User: The target is the WGR domain-containing protein from Anaerostipes hadrus.

Target sequence: MLIMLKEEDRVINTQCISEIFIRYDNKKCEYDLICTLNQAVSGCNQKVLGRFESQEDAAAILENIVNQYGRGQRIYKMGKK

Starting antibody Fv, numbered sequentially along each chain: VH: QVQLVQSGAEVKKPGSSVKVSCKASGGTSKSSVISWVRQAPGQGLEWMGWINKSWGYDNYAQKFQGRVIITADESSNTAYMELNSLKSEDTAVYYCAKFVTKKEKKGGKKKEKLKQIWGQGTMVTVSS VL: DIVLTQTPLSLPVSLGDQASISCRSSQSPLLLEGIIYRHWYLQKPGQSPKLLIYKNSNLASGVPDRFSGSGSGTDFTLKISRVEAEDLGVYFCSQSLMLFTKTFGAGTKLELK

This is the structural model for those sequences.
């Protein structure tokens, strides 16, 4: 599945992702949905898929990603409808 | 402390529609997800769906797909559940529910706990 | 498609007893095991459900530590180390994808002998 990060003109292939998880960022006071890439780029192998004010909102979006993947969706669009 | 207050009990005829409201009050919550669950008399709990208000994403149980519409009004802090083409089997108490994250510092460590706030329930009776 | 089977359906106890309630799913979530969770709820007569345990074993805020959740795969258990009068009611397990419940068990009534 391809995850589109429309705001960044970027696409991530889920076959290149080893995990997706939620992390709290103390500096920004937010919950980040992060993917770990199988290959690091310039010493960084993590990409923020989305930023959320609550853990519940991040969890809802991660659930949506998993649901669309399980349904055989080929493209997932990150962002507000 | 966040509270969820639901609209009052309703008596409906088969084939009609019902719209239950769920107003959040009494505090600040950053979560935008409202879930809807029903319980027929003497029966267990049944998930109907949820809405993520901030992102406009909704998710419905397959059983209710095409009959349920869950919406939210940010200006009033109110969510709505509309169930169409009512049948006698839709007689139930309808609940809204919301997670709230509580952040705690304990010994210099951040500790997060969840609480789930439920509305008081709305009895919907479908009879001829 | 997932069915949650709770056992027993009724659990008579004396106050101070240890209680154990089982929740078994009809299918193993092998590929999604890391993001499929069990939650536990208590519903007292005439009240809304109350979240006790989320994500298999985490105590919800304000829930006493006499409650514990454990398990893996298809088999999960709620334990009460010492039953108090306020613990009586119907217990539901649920299965979620991430945080949000998709299905509930039929319930277990915890009641006095």
């Amino acid at each position: 599945m391809l995850i589109m990060l429309k705001e960044e003109d970027r696409v991530i292939n889920t076959q290149c992702i080893s995990e997706i998880f939620i992390r709290y960022d103390n500096k920004k006071c937010e919950y980040d949905l992060i993917c770990t890439l199988n290959q690091a780029v310039s010493g960084c192998n993590q990409k923020v898929l989305g930023r959320f004010e609550s853990q519940e909102d991040a969890a809802a979006i991660l659930e949506n990603i998993v649901n669309q993947y399980g349904r055989g969706q080929r493209i997932y669009k990150m962002g507000k409808k | 402390q966040v509270q969820l207050v639901q609209s009052g009990a309703e008596v409906k005829k088969p084939g009609s529609s019902v719209k239950v409201s769920c107003k959040a009050s009494g505090g600040t919550s950053k979560s935008s997800v409202i879930s809807w669950v029903r319980q027929a008399p003497g029966q267990g709990l049944e998930w109907m769906g949820w809405i993520n208000k901030s992102w406009g994403y909704d998710n419905y149980a397959q059983k209710f797909q095409g009959r349920v519409i869950i919406t939210a009004d940010e200006s009033s802090n109110t969510a709505y559940m509309e169930l169409n083409s009512l049948k006698s089997e839709d007689t139930a108490v309808y609940y809204c529910a919301k997670f709230v994250t509580k952040k705690e510092k304990k010994g210099g460590k951040k500790k997060e706990k969840l609480k789930q706030i439920w509305g008081q329930g709305t009895m919907v009776t479908v009879s001829s | 498609d997932i069915v949650l089977t709770q056992t027993p359906l009724s659990l008579p106890v004396s106050l101070g007893d240890q209680a154990s309630i089982s929740c078994r799913s009809s299918q193993s979530p092998l590929l999604l095991e890391g993001i499929i969770y069990r939650h536990w709820y208590l519903q007292k007569p005439g009240q809304s459900p109350k979240l006790l345990i989320y994500k298999n074993s985490n105590l919800a805020s304000g829930v006493p530590d006499r409650f514990s959740g454990s398990g893996s795969g298809t088999d999960f258990t709620l334990k009460i180390s010492r039953v108090e009068a306020e613990d009586l009611g119907v217990y539901f397990c649920s299965q979620s994808l991430m945080l949000f419940t998709k299905t509930f068990g039929a319930g277990t009534k915890l009641e006095l002998k």

Expert: All structures and outcomes here are computed rather than measured, so real binding may differ.

User: Verdict on heavy-chain Lys103Ile with light-chain Met98Leu?

Expert: Predicted to be beneficial, so this mutant becomes the parent. In CDR-L3, Met98 lies against target Leu62 and Glu63. Leucine keeps both and adds Ala59, suggesting that its branched shape suits this helix. In CDR-H3, Lys103 only grazes target Tyr24, and isoleucine has no lasting contact. Neither replacement can be credited alone.

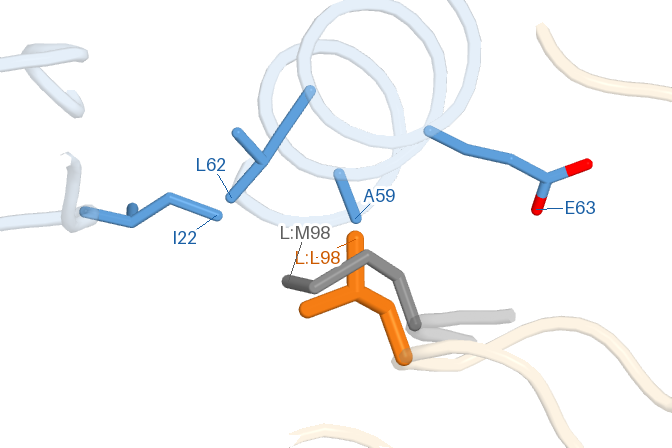
Light-chain Met98Leu, with the old side chain gray, the new one orange, and target Ile22, Ala59, Leu62 and Glu63 blue. The close-ups each come from a single predicted structure, whose polar contacts are dashed; a bond that most other predictions lack is treated as absent in the text.

User: Is heavy-chain Asn52Tyr a neutral change as far as binding goes?

Expert: No, it's predicted to be beneficial, and it is carried forward. Asn52 in CDR-H2 hydrogen-bonds to target Asp57, whereas tyrosine rests against Phe52, Asp57 and Ile61. Covering that partly hydrophobic patch probably outweighs the lost bond. Elsewhere, light-chain Lys55 gains a hydrogen bond to target Gln55, while Asp57 loses a bond from heavy-chain Ser32 and contact with heavy-chain Val33.

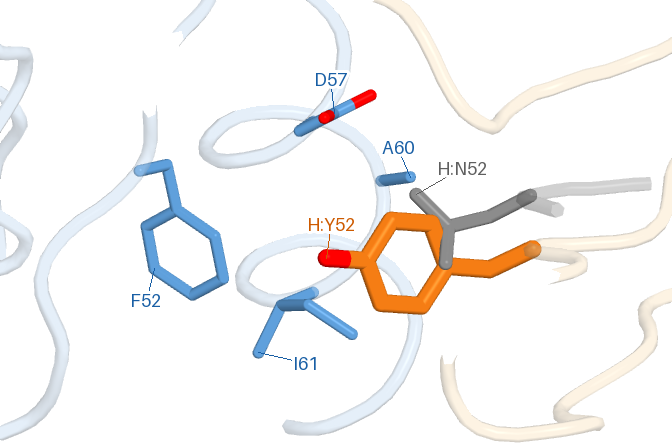
Heavy-chain Asn52Tyr with target Phe52, Asp57, Ala60 and Ile61.

User: Might you tell me if heavy-chain Ser32Asn with Ser54Thr makes this a weaker binder?

Expert: Not weaker; predicted stronger, in fact, and this is the new parent. In CDR-H1, Asn32 keeps serine's backbone hydrogen bond to target Asp57 and adds side-chain bonds to Glu53 and Asp57, as suits an amide donor beside carboxylates. Heavy-chain residue 54 only brushes target Lys80 either way, and the light-chain Lys55 bond disappears. Asn32 looks the likelier contributor, though this mutant doesn't isolate it.

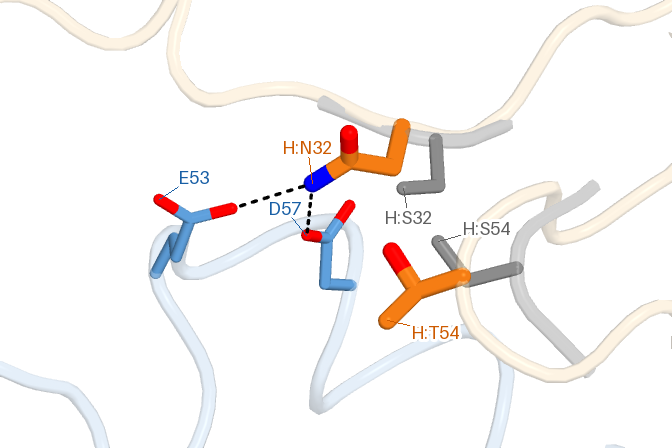
Heavy-chain Ser32Asn and Ser54Thr with target Glu53 and Asp57.

User: Verdict on heavy-chain Tyr57Gly?

Expert: Detrimental in the prediction, so the parent stays. This CDR-H2 tyrosine leans on target Tyr76 and Lys81 and hydrogen-bonds to the backbone of Lys77 and Gly79. Glycine keeps none of that, and heavy-chain Trp55 loses its hold on target Phe52 and Lys81. Glycine's flexibility may unsettle the loop, despite new bonds from heavy-chain Asp58 to target Asn64, Gln68 and Arg71.

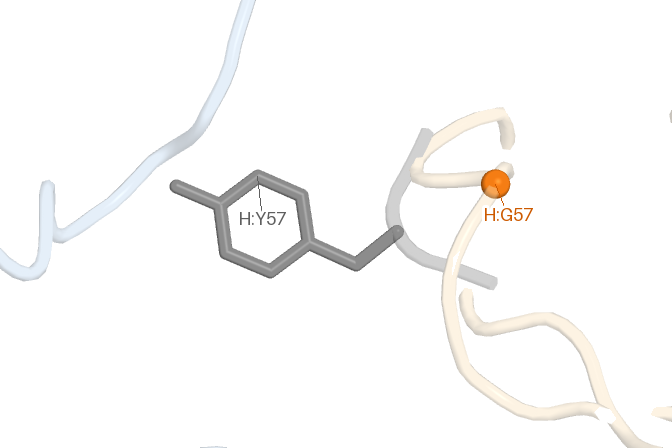
Heavy-chain Tyr57Gly, with the old binder overlaid on the new pose and no target residue near enough to draw.

User: Is heavy-chain Trp55Tyr with light-chain Phe100Leu neutral for binding?

Expert: No, it's predicted to be highly detrimental. Trp55 in CDR-H2 touches target Phe52, Ile61 and Met78 through Lys80, with a backbone bond to Lys81. Tyrosine retains only Ile61, Gly79 and Lys80. In CDR-L3, Phe100 spans target Glu56, Ala59, Ala60 and Glu63, while leucine reaches only Ala60. Both smaller side chains cover less of the target, and either could explain the drop.

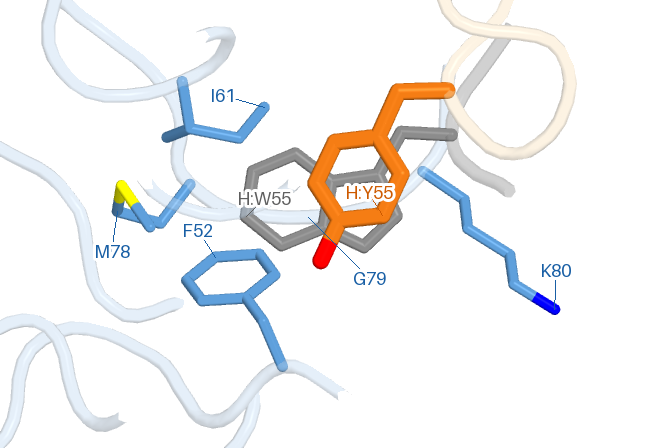
Heavy-chain Trp55Tyr with target Phe52, Ile61, Met78, Gly79 and Lys80.

User: I was wondering whether heavy-chain Asn32Gln with light-chain Leu98Thr weakens binding.

Expert: Yes, a weaker binder is expected. Gln32 keeps the backbone bond to target Asp57 but loses asparagine's side-chain bonds to Glu53 and Asp57, perhaps because its amide sits too far out. Thr98 gives up leucine's contact with target Leu62 and gains a hydrogen bond to Glu63. The cost could come from either site.

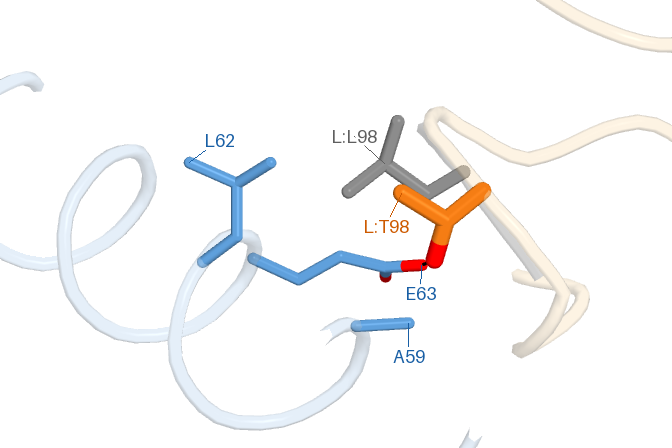
Light-chain Leu98Thr with target Ala59, Leu62 and Glu63.

User: Verdict on heavy-chain Ser31Gly with Thr54Arg?

Expert: Neutral, as modelled, and neither is kept. Ser31 in CDR-H1 hydrogen-bonds to target Glu56, while glycine merely skims that area. Arg54 exchanges threonine's faint contact with target Lys80 for a bond to the backbone of Arg51. The loss and gain may cancel, or both may matter little.

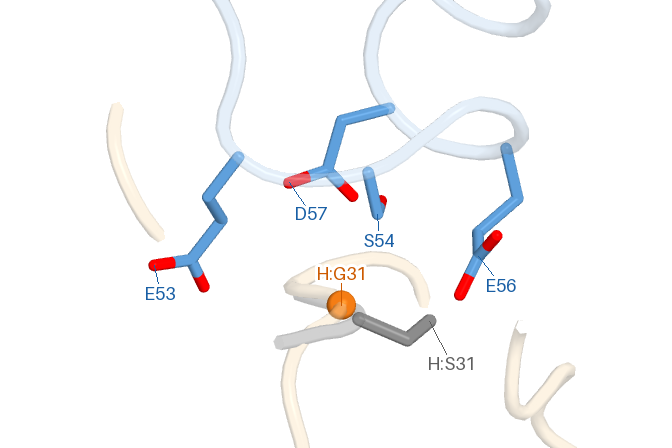
Heavy-chain Ser31Gly with target Glu53, Ser54, Glu56 and Asp57.

User: Is heavy-chain Trp55Phe a neutral change?

Expert: No, it's computed to be severely detrimental. Phenylalanine preserves tryptophan's contacts with target Phe52, Ile61, Gly79 and Lys80, and even the backbone bond to Lys81, losing only Met78. The contacts hardly explain so large a drop, though the bigger indole may fill this site more snugly.

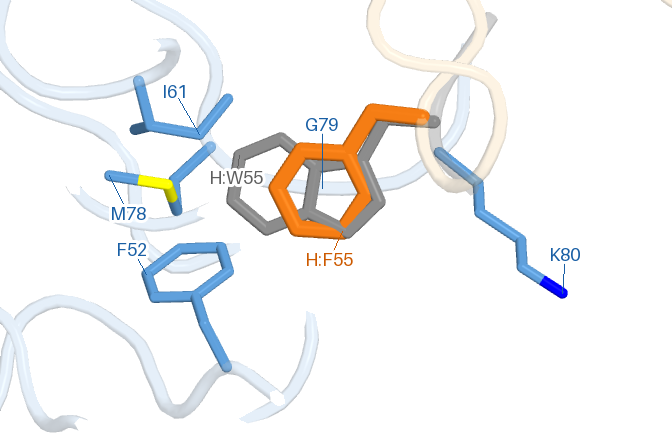
Heavy-chain Trp55Phe with target Phe52, Ile61, Met78, Gly79 and Lys80.

User: Could you tell me if heavy-chain Tyr52Thr makes a weaker binder?

Expert: Yes, far weaker by prediction. Tyrosine's contacts with target Phe52, Asp57 and Ile61 vanish, and threonine scarcely reaches Ala60. Heavy-chain Asn32 also loses its bond to target Glu53. Since asparagine likewise fares worse than tyrosine here, the position seems to need a large ring to bridge the gap.

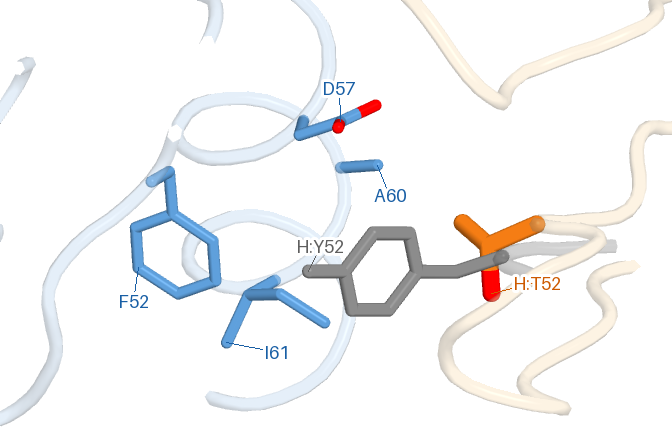
Heavy-chain Tyr52Thr with target Phe52, Asp57, Ala60 and Ile61.

User: Verdict on heavy-chain Asn32Lys with light-chain Phe100Lys?

Expert: Strongly detrimental to predicted binding. Lysine might seem suited to this acidic surface, but neither forms a salt bridge. Lys32 loses asparagine's side-chain bonds to target Glu53 and Asp57. Lys100 still meets target Ala60 and Glu63, but gives up Glu56, Ala59 and the backbone bond to Glu63. A flat ring probably covers those alanines better than a charged chain, although the two effects aren't separated.

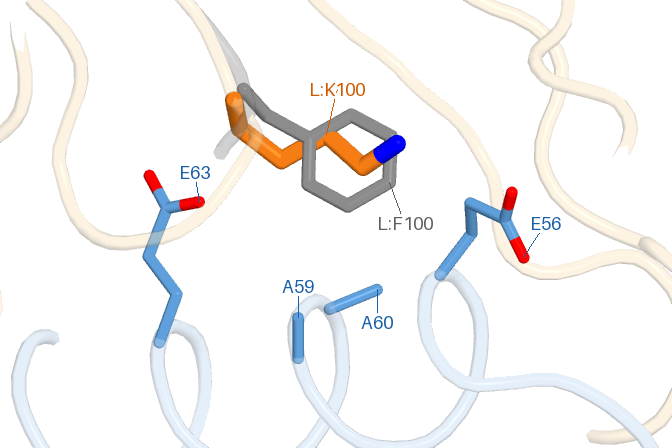
Light-chain Phe100Lys with target Glu56, Ala59, Ala60 and Glu63.

User: Is heavy-chain Leu114Met neutral as far as binding goes?

Expert: Yes, neutral in the prediction, so the parent is unchanged. Leu114 in CDR-H3 has only glancing contact with target Gln55 and Glu56, and methionine settles against both. Laying a nonpolar side chain on these polar residues apparently adds little.

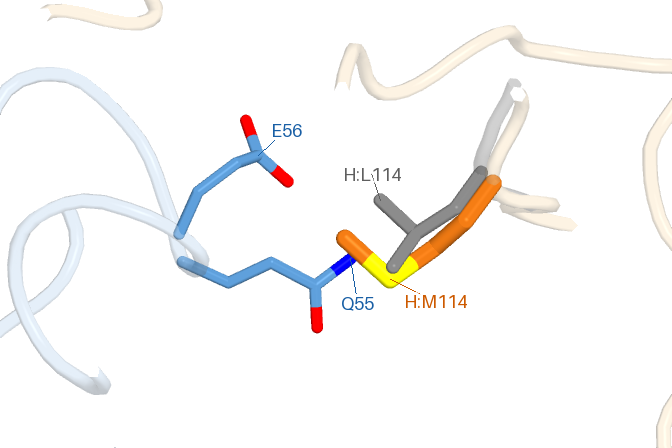
Heavy-chain Leu114Met with target Gln55 and Glu56.

User: I was wondering if heavy-chain Val100His makes the binder weaker.

Expert: Not weaker, just about equivalent as modelled, and it isn't adopted. Val100 in CDR-H3 is barely within reach of target Glu56, and histidine finds no stable partner. This side chain probably contributes little to the interface in either form.

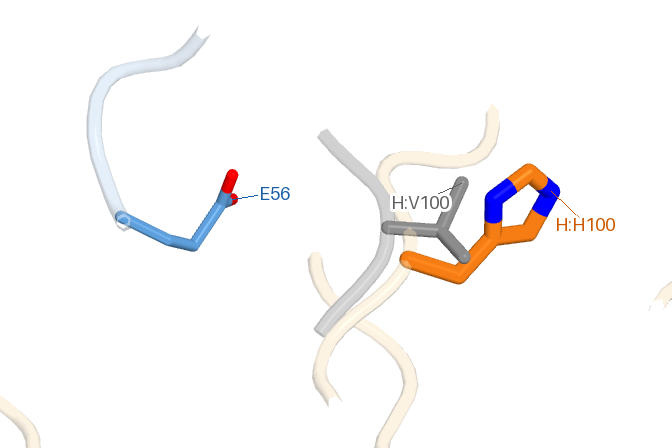
Heavy-chain Val100His with target Glu56.

User: Verdict on heavy-chain Asn32Gln with light-chain Leu99Val?

Expert: Predicted to be detrimental. Glutamine again forfeits the side-chain bonds to target Glu53 and Asp57, though heavy-chain Ser31 picks up a bond to Asp57. In CDR-L3, Leu99 touches target Glu56 and bonds through its backbone to Glu63, while the shorter valine only grazes Ala59. Both Gln32 mutants fare worse, which casts suspicion on it, but each carries another replacement.

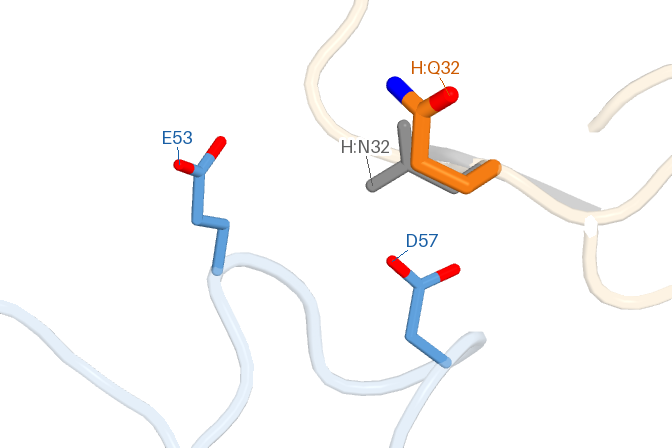
Heavy-chain Asn32Gln with target Glu53 and Asp57.

User: Is heavy-chain Asn32Asp with light-chain Lys55Arg a neutral change?

Expert: No, it's expected to be detrimental. Aspartate matches asparagine's size but lacks its donor group and brings negative charge near target Glu53 and Asp57. Only the backbone bond to Asp57 survives. In CDR-L2, lysine and arginine alike just brush target Gln55, so Asp32 is the more plausible cause, though unproven.

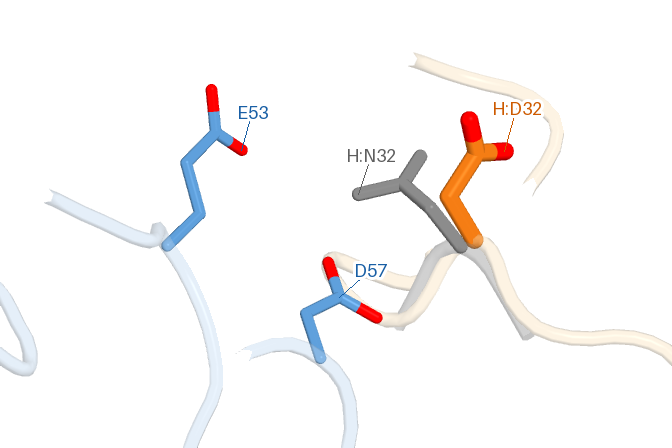
Heavy-chain Asn32Asp with target Glu53 and Asp57.

User: Might heavy-chain Thr54Lys with Trp55Leu make this a weaker binder?

Expert: Yes, a much weaker one, according to the prediction. Of tryptophan's broad footprint, leucine keeps only target Gly79, and heavy-chain Tyr52 also loses target Phe52. Lys54 lacks even threonine's slight contact with target Lys80. Its share is unknown, but the result fits the other mutants that shrink Trp55.

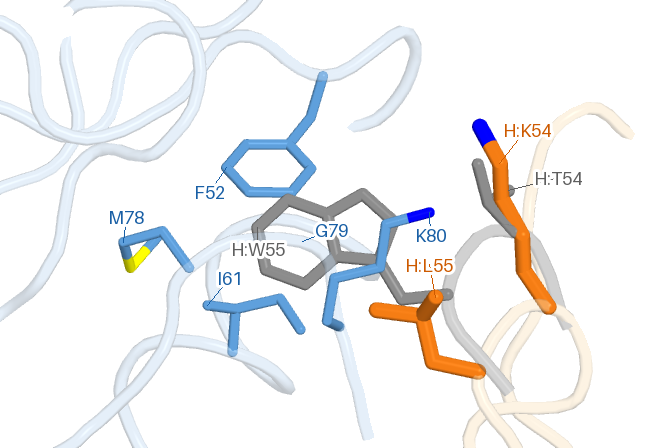
Heavy-chain Trp55Leu and Thr54Lys with target Phe52, Ile61, Met78, Gly79 and Lys80.

User: Verdict on heavy-chain Tyr57Ile with Phe99Met?

Expert: Computed to be neutral, so the parent stands. Ile57 loses tyrosine's contact with target Tyr76 and its bonds to Lys77 and Gly79, only skimming Asn64 and Lys81. In CDR-H3, Met99 meets target Glu56 as phenylalanine does, and Thr101 gains a backbone bond to it. Unless that compensates, tyrosine's contacts are dispensable, and glycine's penalty at this position may reflect loop flexibility.

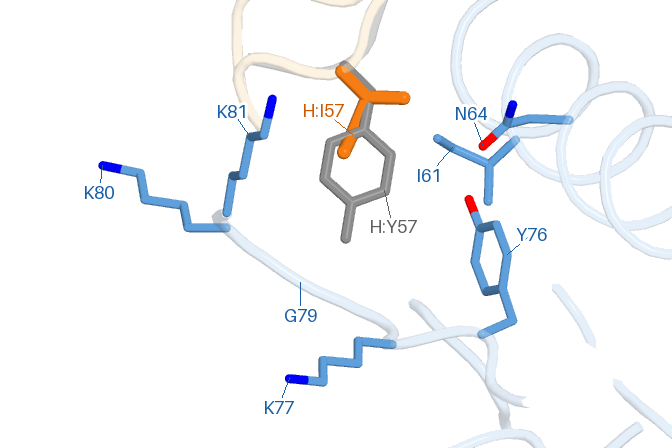
Heavy-chain Tyr57Ile with target residues including Asn64, Tyr76, Lys77, Gly79 and Lys81.

User: Which design comes out best overall?

Expert: The one carrying heavy-chain Ser32Asn, Asn52Tyr, Ser54Thr and Lys103Ile with light-chain Met98Leu. It is predicted to bind far better than the starting antibody, with a confidently modelled interface.

Final sequence: VH: QVQLVQSGAEVKKPGSSVKVSCKASGGTSKSNVISWVRQAPGQGLEWMGWIYKTWGYDNYAQKFQGRVIITADESSNTAYMELNSLKSEDTAVYYCAKFVTKIEKKGGKKKEKLKQIWGQGTMVTVSS VL: DIVLTQTPLSLPVSLGDQASISCRSSQSPLLLEGIIYRHWYLQKPGQSPKLLIYKNSNLASGVPDRFSGSGSGTDFTLKISRVEAEDLGVYFCSQSLLLFTKTFGAGTKLELK

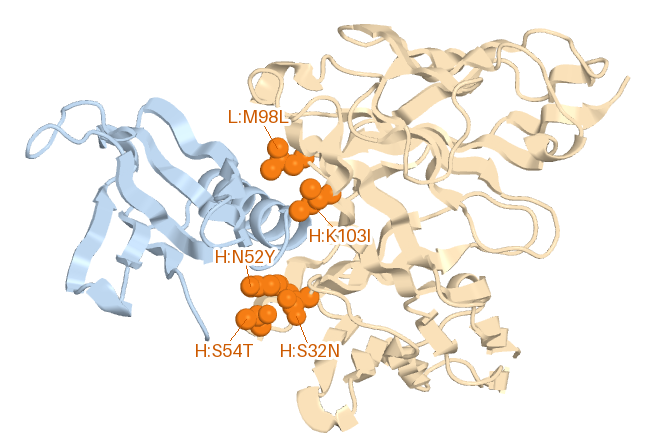
The final complex, with the target pale blue, the binder pale orange and side chains that differ from the start as orange spheres.

User: What does this target want from a binder?

Expert: The predictions favor large aromatics in CDR-H2: heavy-chain Tyr52 against target Phe52, Asp57 and Ile61, and heavy-chain Trp55 reaching from Phe52 and Ile61 to the C-terminal tail. Single replacements support both, and even phenylalanine cannot stand in for the tryptophan.

On the evidence of paired replacements, they also favor a short, neutral hydrogen-bond donor, asparagine, at heavy-chain 32 beside target Glu53 and Asp57. Along the target helix from Glu56 to Glu63, they prefer the hydrophobic light-chain Leu98, Leu99 and Phe100, whose side chains cover the surface while their backbone bonds to Glu63.

Heavy-chain 31, 54, 99, 100 and 114 appear more tolerant, as does 57 when it keeps some bulk. The predictions argue against shrinking the key aromatics, putting glycine at heavy-chain 57, lengthening or charging heavy-chain 32, and trading a well-fitted side chain for lysine merely because the target surface is acidic.